User: How does this nanobody sit on its target, a TetR family transcriptional regulator from Micrococcales?

Target: MTESPLPETETTGERRQSKEERRAAYLGAAARLFASHGYRGVSIEDLGAACGVSGPAVYRHFANKQAVLADLLLGVSRSLLDGGTLVASDGPAPDVVLQRLVAFQADFALSNADVIRVQDRDLGNLDDSSAGEVRRLQRDYIAVWTAQLQRLHPEESSDGARQRAQAVFGLLNSTPHSNTKEDAATQRSRLVAMAWAALSAPVR

Starting design: QLQLVESGGGLVQAGGSMRLSCAASRNIEFYLMGWHRQAPGKQRELVAKILLDVTNYADSVKGRFTISRDNTKNTVYLQMNSLKVEDTAVYYCAAKFRYFPIEYWGQGTQVTVSS

Backbone model:
């Protein structure tokens, strides 16, 4: 996918959009089905049925089920790294940057609980090459946070900052397990407040 | 997950104006937001999109339509001016977390431009 702020033209874009829209639909259905039934419990035919198409139609976009999982998890990992990197380039003070990173991750986690569940359970179903790349992207994303944490807490070791960031990700990525009746704004506010408290806690 | 609800559609005479709204169930600051439309018998097409402050438009609507958003209200707007009969369609709001391949769609709102 070509990166530019909003590169779109009607003529070429119409054909590419239709293909990209279909791939996005398959990946959205895959996230829901994998989260609900587990990776091994979903077939390409199930994915096609969820999108109102046949298995052969899905195979035109993905060689196999592992490729679907790989595109989903690579896509989310790249998206978080790229977005987090942009957010972190925005402010001069580490507390401002970290608060924006919290908002960024919270908004992702609240909207994409299915993807988080798949990531937690099904990373092991990727081939070694794809799993390695996902783990690399995840490490690079965590590094964006730890760089800011070391600015916020200059006395904390790099290992300490990394572990703090990982704990905060666990907190923010708890959304697959959340069963709340709170309204969306209250849920978000609570999650953001708890994450910030964990990030700002004194070094011990 | 993210839910989108369009409103503001209806009947309008050619040359008129109309504003569509898309209310999101969660914060949309980091989302690529877009309006698409599907005319009778045609494929759905992108009309306008916005990411942060950067907008992009289909050639057929440039100069006539304006996409905007208000992050404090979790709402995206499509201001449609100088409407033509060819603009008759169901208009859909779409959201995509930056570079993330999964998209969220509203149910659509009908816009009918009478001659």
């Amino acid at each position: 996918m070509t990166e530019s702020p909003l590169p779109e033209t009607e003529t070429t874009g119409e054909r590419r959009q239709s293909k990209e829209e279909r791939r996005a639909a398959y990946l959205g259905a895959a996230a829901r089905l994998f989260a609900s039934h587990g990776y091994r419990g979903v077939s390409i035919e199930d994915l096609g049925a969820a999108c109102g198409v046949s298995g052969p139609a899905v195979y035109r976009h993905f060689a196999n089920k592992q490729a679907v999982l790989a595109d989903l998890l690579l896509g989310v990992s790249r998206s978080l790294l790229d977005g987090g990197t942009l957010v972190a380039s925005d402010g001069p003070a580490p507390d401002v940057v970290l608060q924006r990173l919290v908002a960024f991750q919270a908004d992702f986690a609240l909207s994409n609980a299915d993807v988080i569940r798949v990531q937690d359970r099904d990373l092991g179903n990727l081939d070694d090459s794809s799993a390695g790349e996902v783990r690399r992207l995840q490490r690079d994303y965590i590094a964006v946070w730890t760089a800011q944490l070391q600015r916020l807490h200059p006395e904390e070791s790099s290992d300490g900052a990394r572990q703090r960031a990982q704990a905060v990700f666990g907190l923010l990525n708890s959304t697959p397990h959340s069963n709340t009746k709170e309204d969306a704004a209250t849920q978000r506010s609570r999650l953001v407040a708890m994450a910030w408290a964990a990030l700002s806690a004194p070094v011990r | 997950q993210l839910q989108l609800v369009e409103s503001g559609g209806g009947l309008v005479q050619a040359g008129g104006s109309m504003r569509l709204s898309c209310a999101a169930s969660r914060n949309i600051e980091f989302y690529l937001m877009g309006w698409h439309r599907q005319a009778p018998g045609k494929q759905r097409e992108l009309v306008a999109k916005i990411l942060l402050d950067v907008t992009n438009y289909a050639d057929s609507v440039k100069g006539r339509f304006t996409i905007s958003r208000d992050n404090t209200k979790n709402t995206v707007y499509l201001q449609m001016n100088s409407l033509k009969v060819e603009d008759t369609a169901v208009y859909y709001c779409a959201a995509k977390f930056r570079y993330f391949p999964i998209e969220y769609w509203g149910q659509g709102t009908q816009v009918t431009v009478s001659s």

Expert: Its CDR3 lies across the target's helices, with binder Phe97 against target Phe104 and Phe108, binder Phe100 beside target Val76, and binder Ile102 against target Leu27 and Leu72. From CDR1, binder Phe30 meets target Val87, Ala103 and Phe104.

All structures and outcomes here are computed predictions, not measurements. Numbering is sequential along each chain, without an antibody scheme. Each step makes changes to the parent, meaning the best binder so far, and is compared with it.

User: What does Tyr104Arg do?

Expert: It ranks worse. The CDR3 tyrosine hydrogen-bonds to target Asn112 and the backbone of target Ser111. A flexible, charged arginine may not reproduce that geometry, though the variant cannot be placed reliably.

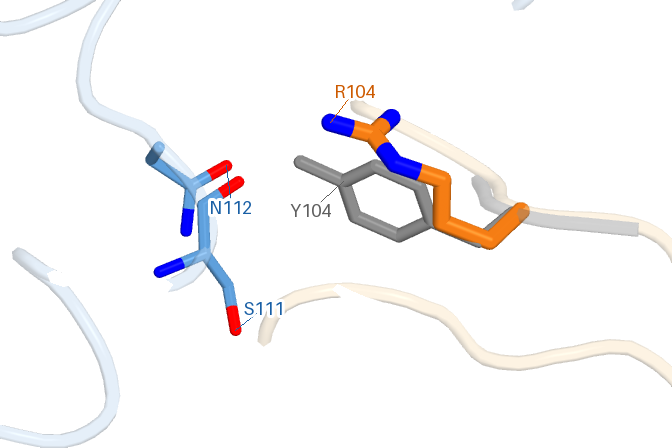
Tyr104Arg is overlaid on the parent's pose, with the old side chain gray, the new one orange, and target Ser111 and Asn112 blue. In every panel, a dashed line is a polar contact in that particular model; the description keeps to bonds found in a majority of the models.

User: And Tyr104Ile with Lys96Phe?

Expert: Predicted affinity is lower. Binder Lys96 has no steady contact to lose, while isoleucine lacks the tyrosine's hydrogen-bonding hydroxyl. The pose is uncertain, and either change could be responsible.

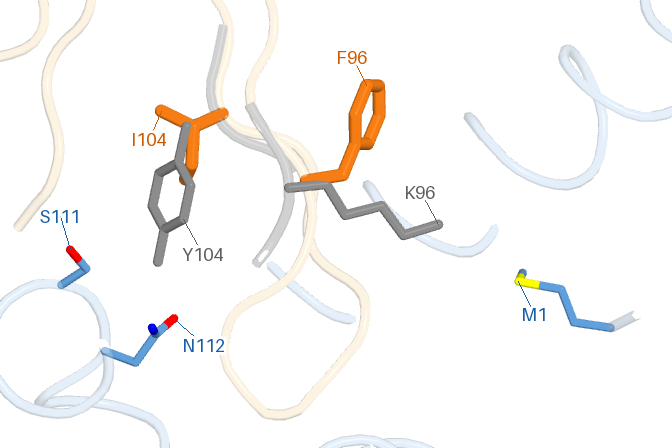
Tyr104Ile and Lys96Phe are overlaid on the parent's pose, with target Met1, Ser111 and Asn112.

User: How about Val54Ser with Glu103Tyr?

Expert: This ranks better and becomes the parent. Binder position 54, in CDR2, has no steady contact before or after. Binder Tyr103 rests on target Ala24 as the glutamate does, while binder Ile102 loses target Leu72. Removing a negative charge near target Glu20 and Glu21 may help, but neither change is tested alone.

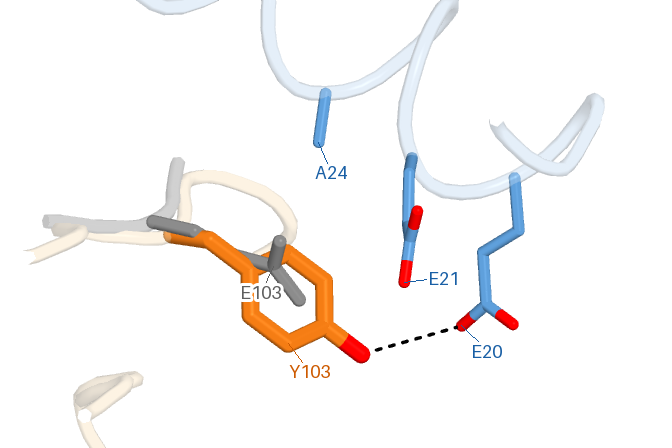
Glu103Tyr is shown with target Glu20, Glu21 and Ala24.

User: What happens with Phe30Val and Tyr99Leu?

Expert: The pair ranks far worse, with no dependable pose. In the parent, binder Phe30 covers target Val87, Ala103 and Phe104, and binder Tyr99 leans on target Asp82. Valine may be too short for that hydrophobic patch, although the leucine could also contribute.

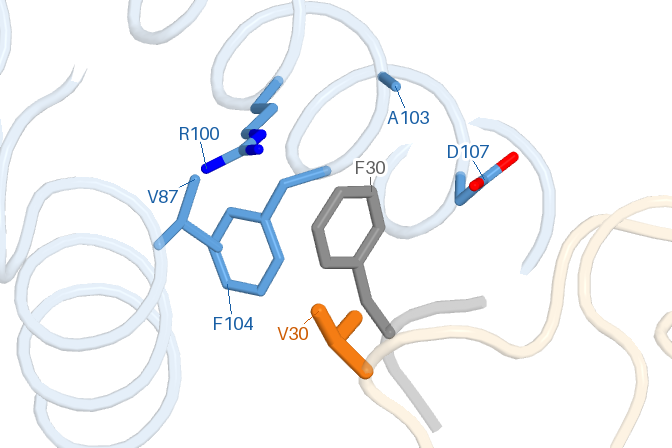
Phe30Val is shown with target Val87, Ala103 and Phe104.

User: What about Asn27Tyr, Arg98Leu and Pro101Asn together?

Expert: They give a much poorer predicted binder. In the parent, binder Asn27 meets target Arg188, binder Arg98 grazes target Leu86, and binder Pro101 sits against target Leu27 and Gly75. Losing proline may loosen CDR3, but with several changes and an uncertain pose, the cause stays open.

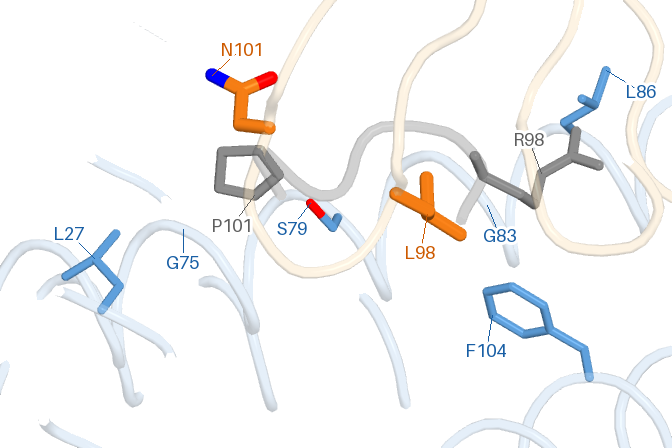
Pro101Asn and Arg98Leu appear with target Leu27, Gly75 and Leu86.

User: And Phe100Asn alone?

Expert: Predicted affinity is far lower, and the binder has no reliable placement. The parent's ring lies among target Gly75, Val76, Ser79, Phe108 and Val115. A small, polar asparagine probably fills this largely nonpolar site poorly.

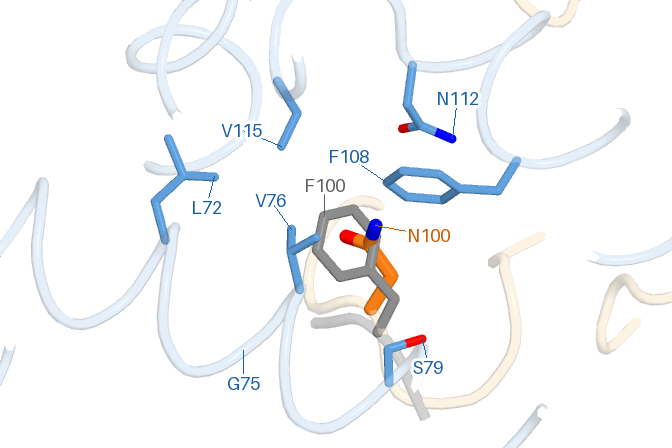
Phe100Asn is shown with target Val76, Ser79, Phe108 and Val115.

User: How does Tyr99Phe fare?

Expert: It ranks about the same, so the parent stays. The ring keeps target Asp82 and adds target Ser79, while binder Ile102 regains target Leu72. The hydroxyl appears dispensable here.

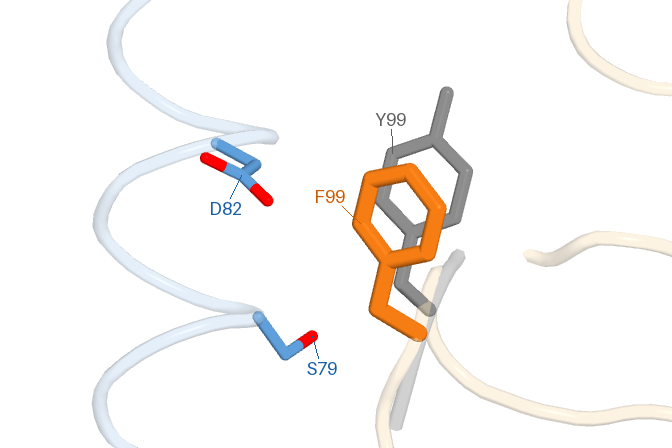
Tyr99Phe appears beside target Ser79 and Asp82.

User: What do Tyr99Asn and Phe100Trp do?

Expert: They are expected to reduce affinity greatly, and the pose is unresolved. Tryptophan may be too bulky for the site around target Val76 and Val115, while asparagine removes the ring beside target Asp82. Their effects cannot be separated.

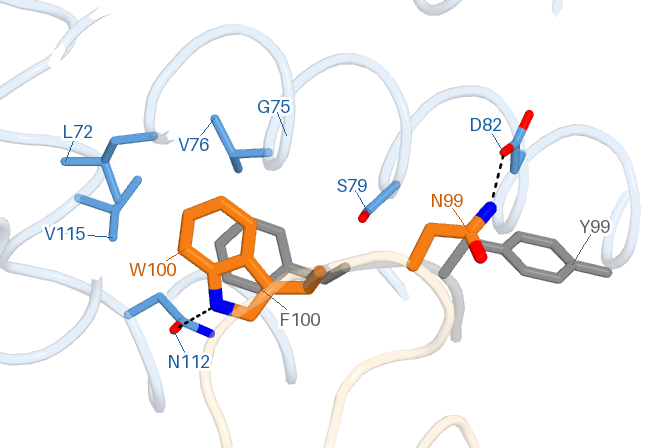
Phe100Trp and Tyr99Asn are shown with target Val76, Ser79, Asp82 and Val115.

User: Suppose the step combines Phe30Trp, Tyr99Asn and Tyr103Phe?

Expert: It ranks lower. Binder Trp30 keeps target Val87 and Phe104 but loses target Ala103. Binder Asn99 hydrogen-bonds to target Ser79 and Asp82, and binder Phe103 touches target Glu21 as well as Ala24. Other contacts appear, but the salt bridge from binder Arg44 to target Glu21 disappears. The losses may outweigh the gains.

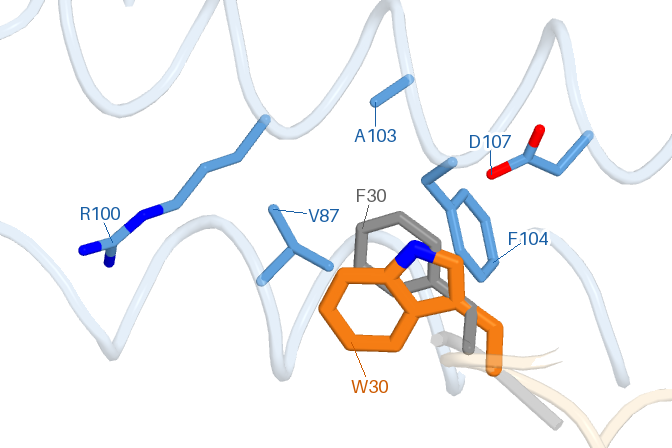
Phe30Trp is shown with target Val87, Ala103 and Phe104.

User: What about Leu32Glu, Lys96Arg and Phe100Met?

Expert: This design ranks far better, and all three changes carry forward. Binder Glu32 and Arg96 make no steady target contact. Binder Met100 keeps target Val76, Ser79 and Phe108, trading target Gly75 and Val115 for Asn112. Binder Phe97 gains target Asp107 and binder Ile102 regains target Leu72, while binder Tyr99 leaves target Asp82. Flexible, nonpolar methionine may let the loop settle more closely, though the other changes could act indirectly.

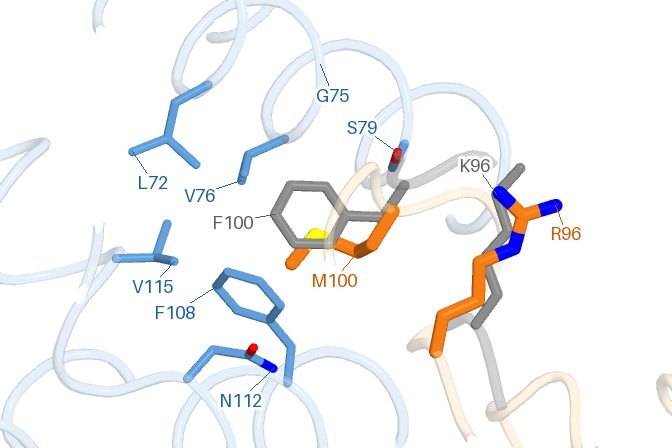
Phe100Met and Lys96Arg appear with target Val76, Ser79, Phe108 and Asn112.

User: And Asn27Ser, Phe30Leu and Tyr104His?

Expert: The result is a far poorer predicted binder, without a trustworthy pose. In the parent, binder Asn27 touches target Arg188, binder Phe30 meets target Ala103, Phe104 and Asp107, and binder Tyr104 hydrogen-bonds to target Ser111 and Asn112. Each replacement is smaller and may fall short of its partners.

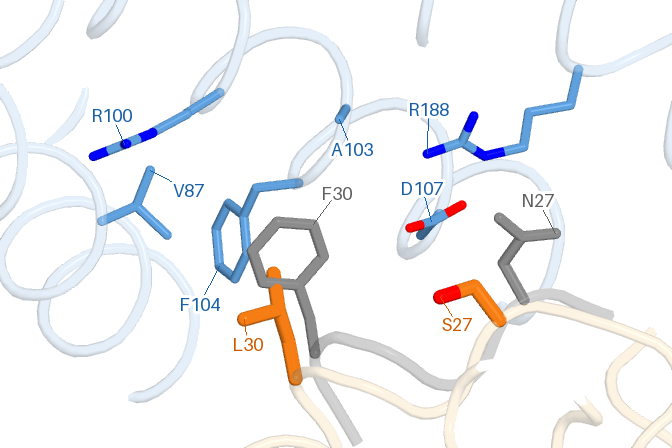
Phe30Leu and Asn27Ser are shown with target Ala103, Phe104, Asp107 and Arg188.

User: What comes of Met100Phe with Ile102Leu?

Expert: It ranks far lower. Binder Phe100 recovers its earlier contacts, binder Leu102 touches target Leu27, Gly28 and Leu72 just as isoleucine does, and binder Phe30 loses target Asp107. The contacts hardly explain so large a drop. It fits a preference for methionine, but leucine's different branching could also matter.

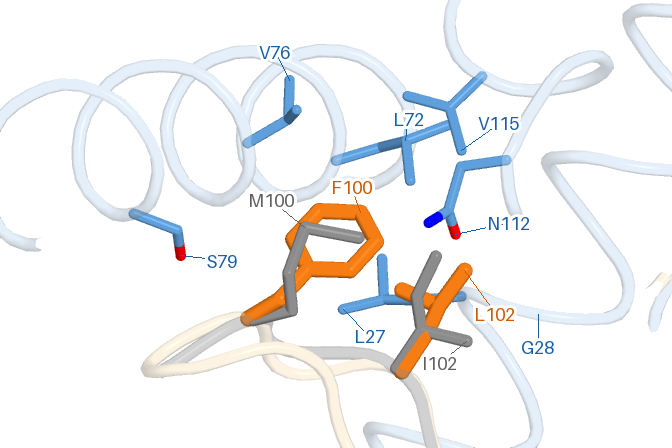
Met100Phe and Ile102Leu appear with target Leu27, Gly28, Leu72 and Val76.

User: How do Phe97Ile and Arg98Tyr fare?

Expert: Predicted affinity is much lower, and the binder adopts a different pose. Binder residue 97 leaves target Phe104, Asp107 and Phe108 for target Glu21, while binder residue 98 moves from skimming target Ser79, Gly83 and Leu86 to lying on target Leu27, Gly28 and Ala31. Losing the phenylalanine may remove an anchor, or the tyrosine may favor another site.

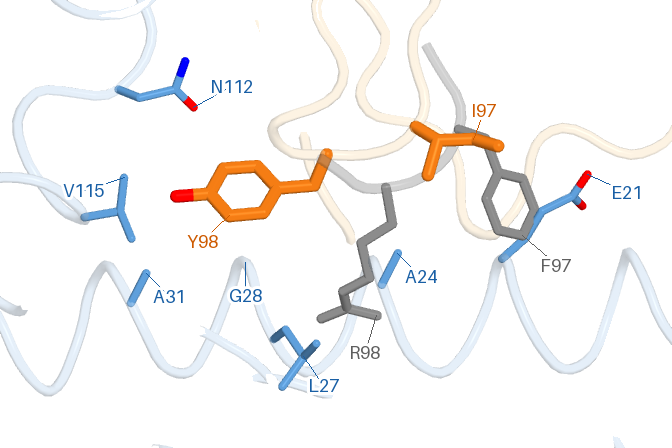
Arg98Tyr and Phe97Ile are shown with target Glu21, Leu27, Gly28 and Ala31, with the parent overlaid on the new pose.

User: What does Tyr31Phe do?

Expert: Predicted affinity is essentially unchanged, and the parent stays. This CDR1 residue swaps a hydrogen bond to target Ser111 for simple contact with it, suggesting that the ring suffices.

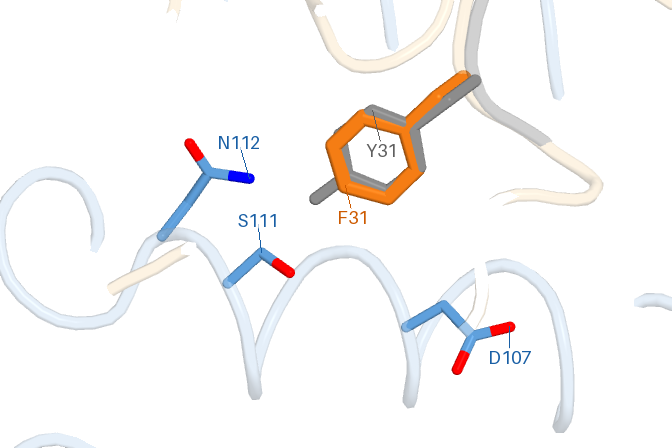
Tyr31Phe is shown with target Asp107, Ser111 and Asn112.

User: And Tyr31Phe together with Tyr103Phe?

Expert: The pair ranks about level with the parent and is not kept. Binder Phe31 rests against target Ser111 and binder Phe103 keeps target Ala24, while binder Gln1 loses a hydrogen bond to target Asp114. Neither hydroxyl seems necessary.

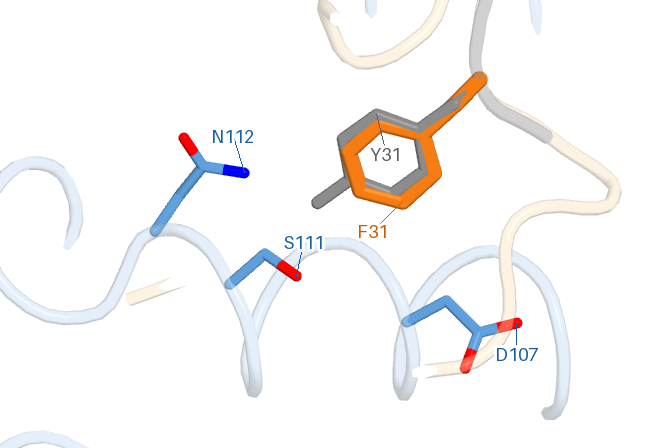
Tyr31Phe, from the paired changes, appears with target Asp107, Ser111 and Asn112.

User: What about Arg98Gln?

Expert: It is expected to enhance affinity, and it carries forward. Where arginine only brushes target Ser79, Gly83 and Leu86, glutamine settles against target Gly83 and Phe104. Binder Phe97 gains target Leu80, binder Arg26 gains target Ala184, and binder Gln43 hydrogen-bonds to target Ser18, though binder Phe30 loses target Asp107. A shorter, neutral side chain probably suits this mostly nonpolar surface better.

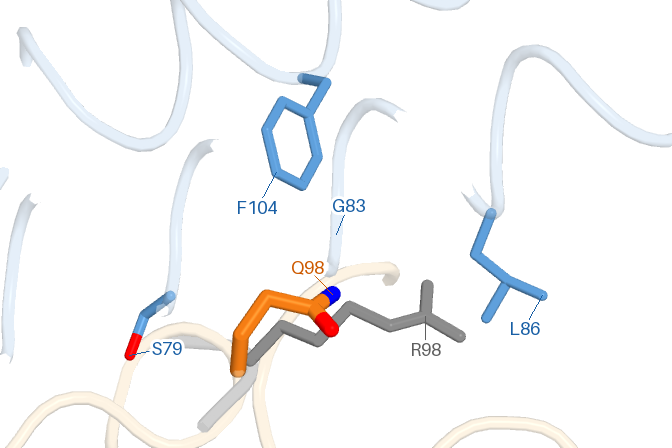
Arg98Gln is shown with target Ser79, Gly83, Leu86 and Phe104.

User: How does Phe30His compare?

Expert: It ranks worse. Histidine keeps target Phe104 but loses target Val87 and Ala103. Binder Asn27 gains target Asp107, while binder Gln43 loses its hydrogen bond. The smaller, more polar ring seems to cover the hydrophobic patch less well.

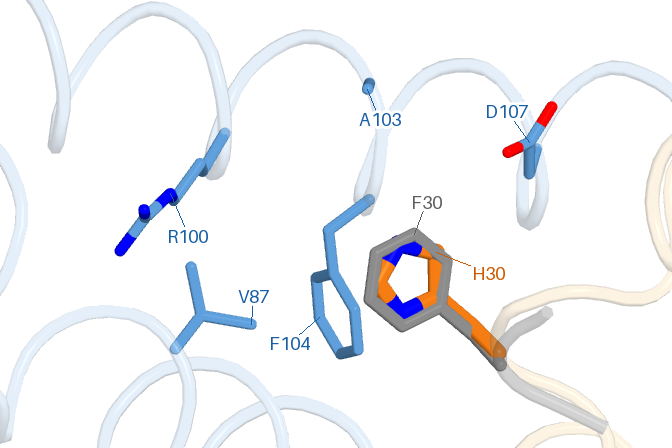
Phe30His appears with target Val87, Ala103 and Phe104.

User: And Arg26Lys with Tyr104Leu?

Expert: This is a poorer predicted binder, and its pose shifts. In CDR1, binder Lys26 keeps target Ala184 but trades arginine's hydrogen bond to target Gln187 for one to the backbone of target Leu110. Binder Leu104 has no steady contact, so the bonds to target Ser111 and Asn112 vanish. New contacts with target Leu86 and Leu27 apparently do not compensate.

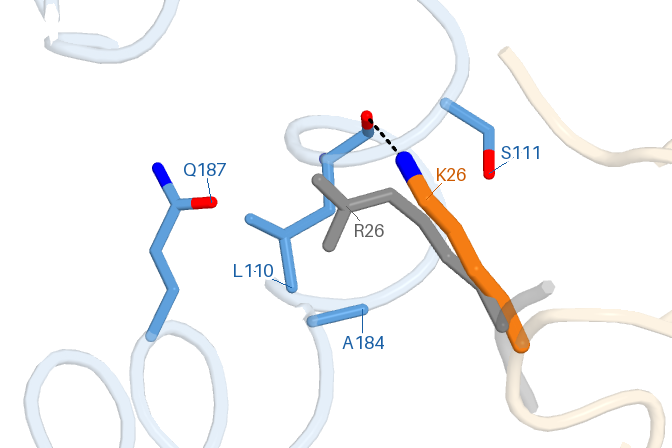
Arg26Lys is shown with target Leu110, Ser111, Ala184 and Gln187.

User: Which design ranks highest overall?

Expert: The one carrying Leu32Glu, Val54Ser, Lys96Arg, Arg98Gln, Phe100Met and Glu103Tyr. It ranks far better than the start, and its interface is predicted with confidence.

Final design: QLQLVESGGGLVQAGGSMRLSCAASRNIEFYEMGWHRQAPGKQRELVAKILLDSTNYADSVKGRFTISRDNTKNTVYLQMNSLKVEDTAVYYCAARFQYMPIYYWGQGTQVTVSS

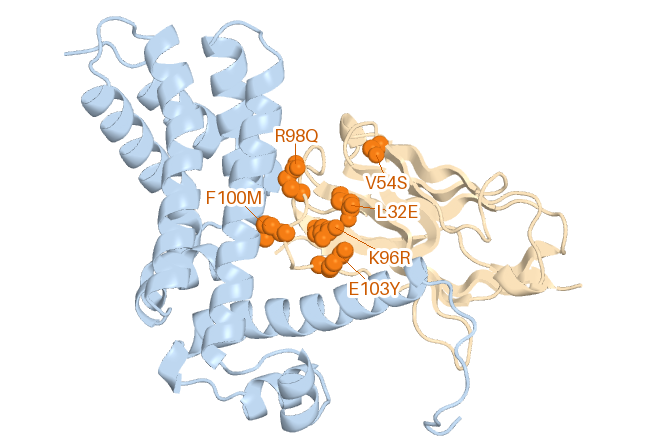
The whole final complex shows the target in pale blue and the binder in pale orange, with side chains that differ from the start as orange spheres.

User: What does this target want from a binder?

Expert: The predictions favor a largely hydrophobic CDR3 supported by CDR1. Binder Phe30 and Phe97 meet the patch around target Phe104, and binder Pro101 and Ile102 cover the area around target Leu27 and Leu72. Binder position 100 appears to need a sizeable nonpolar side chain, with methionine in the highest-ranking designs. At binder position 98, glutamine is favored over arginine, and at 104, tyrosine supplies hydrogen bonds to target Ser111 and Asn112. Binder positions 31, 99 and 103 accept either tyrosine or phenylalanine.

Single changes argue against histidine at binder position 30, asparagine at 100 and arginine at 104. The predictions also disfavor the other replacements tried at 30 and 104, tryptophan at 100, and the changes to binder Phe97, Pro101 and Ile102, although that evidence comes only from combined changes.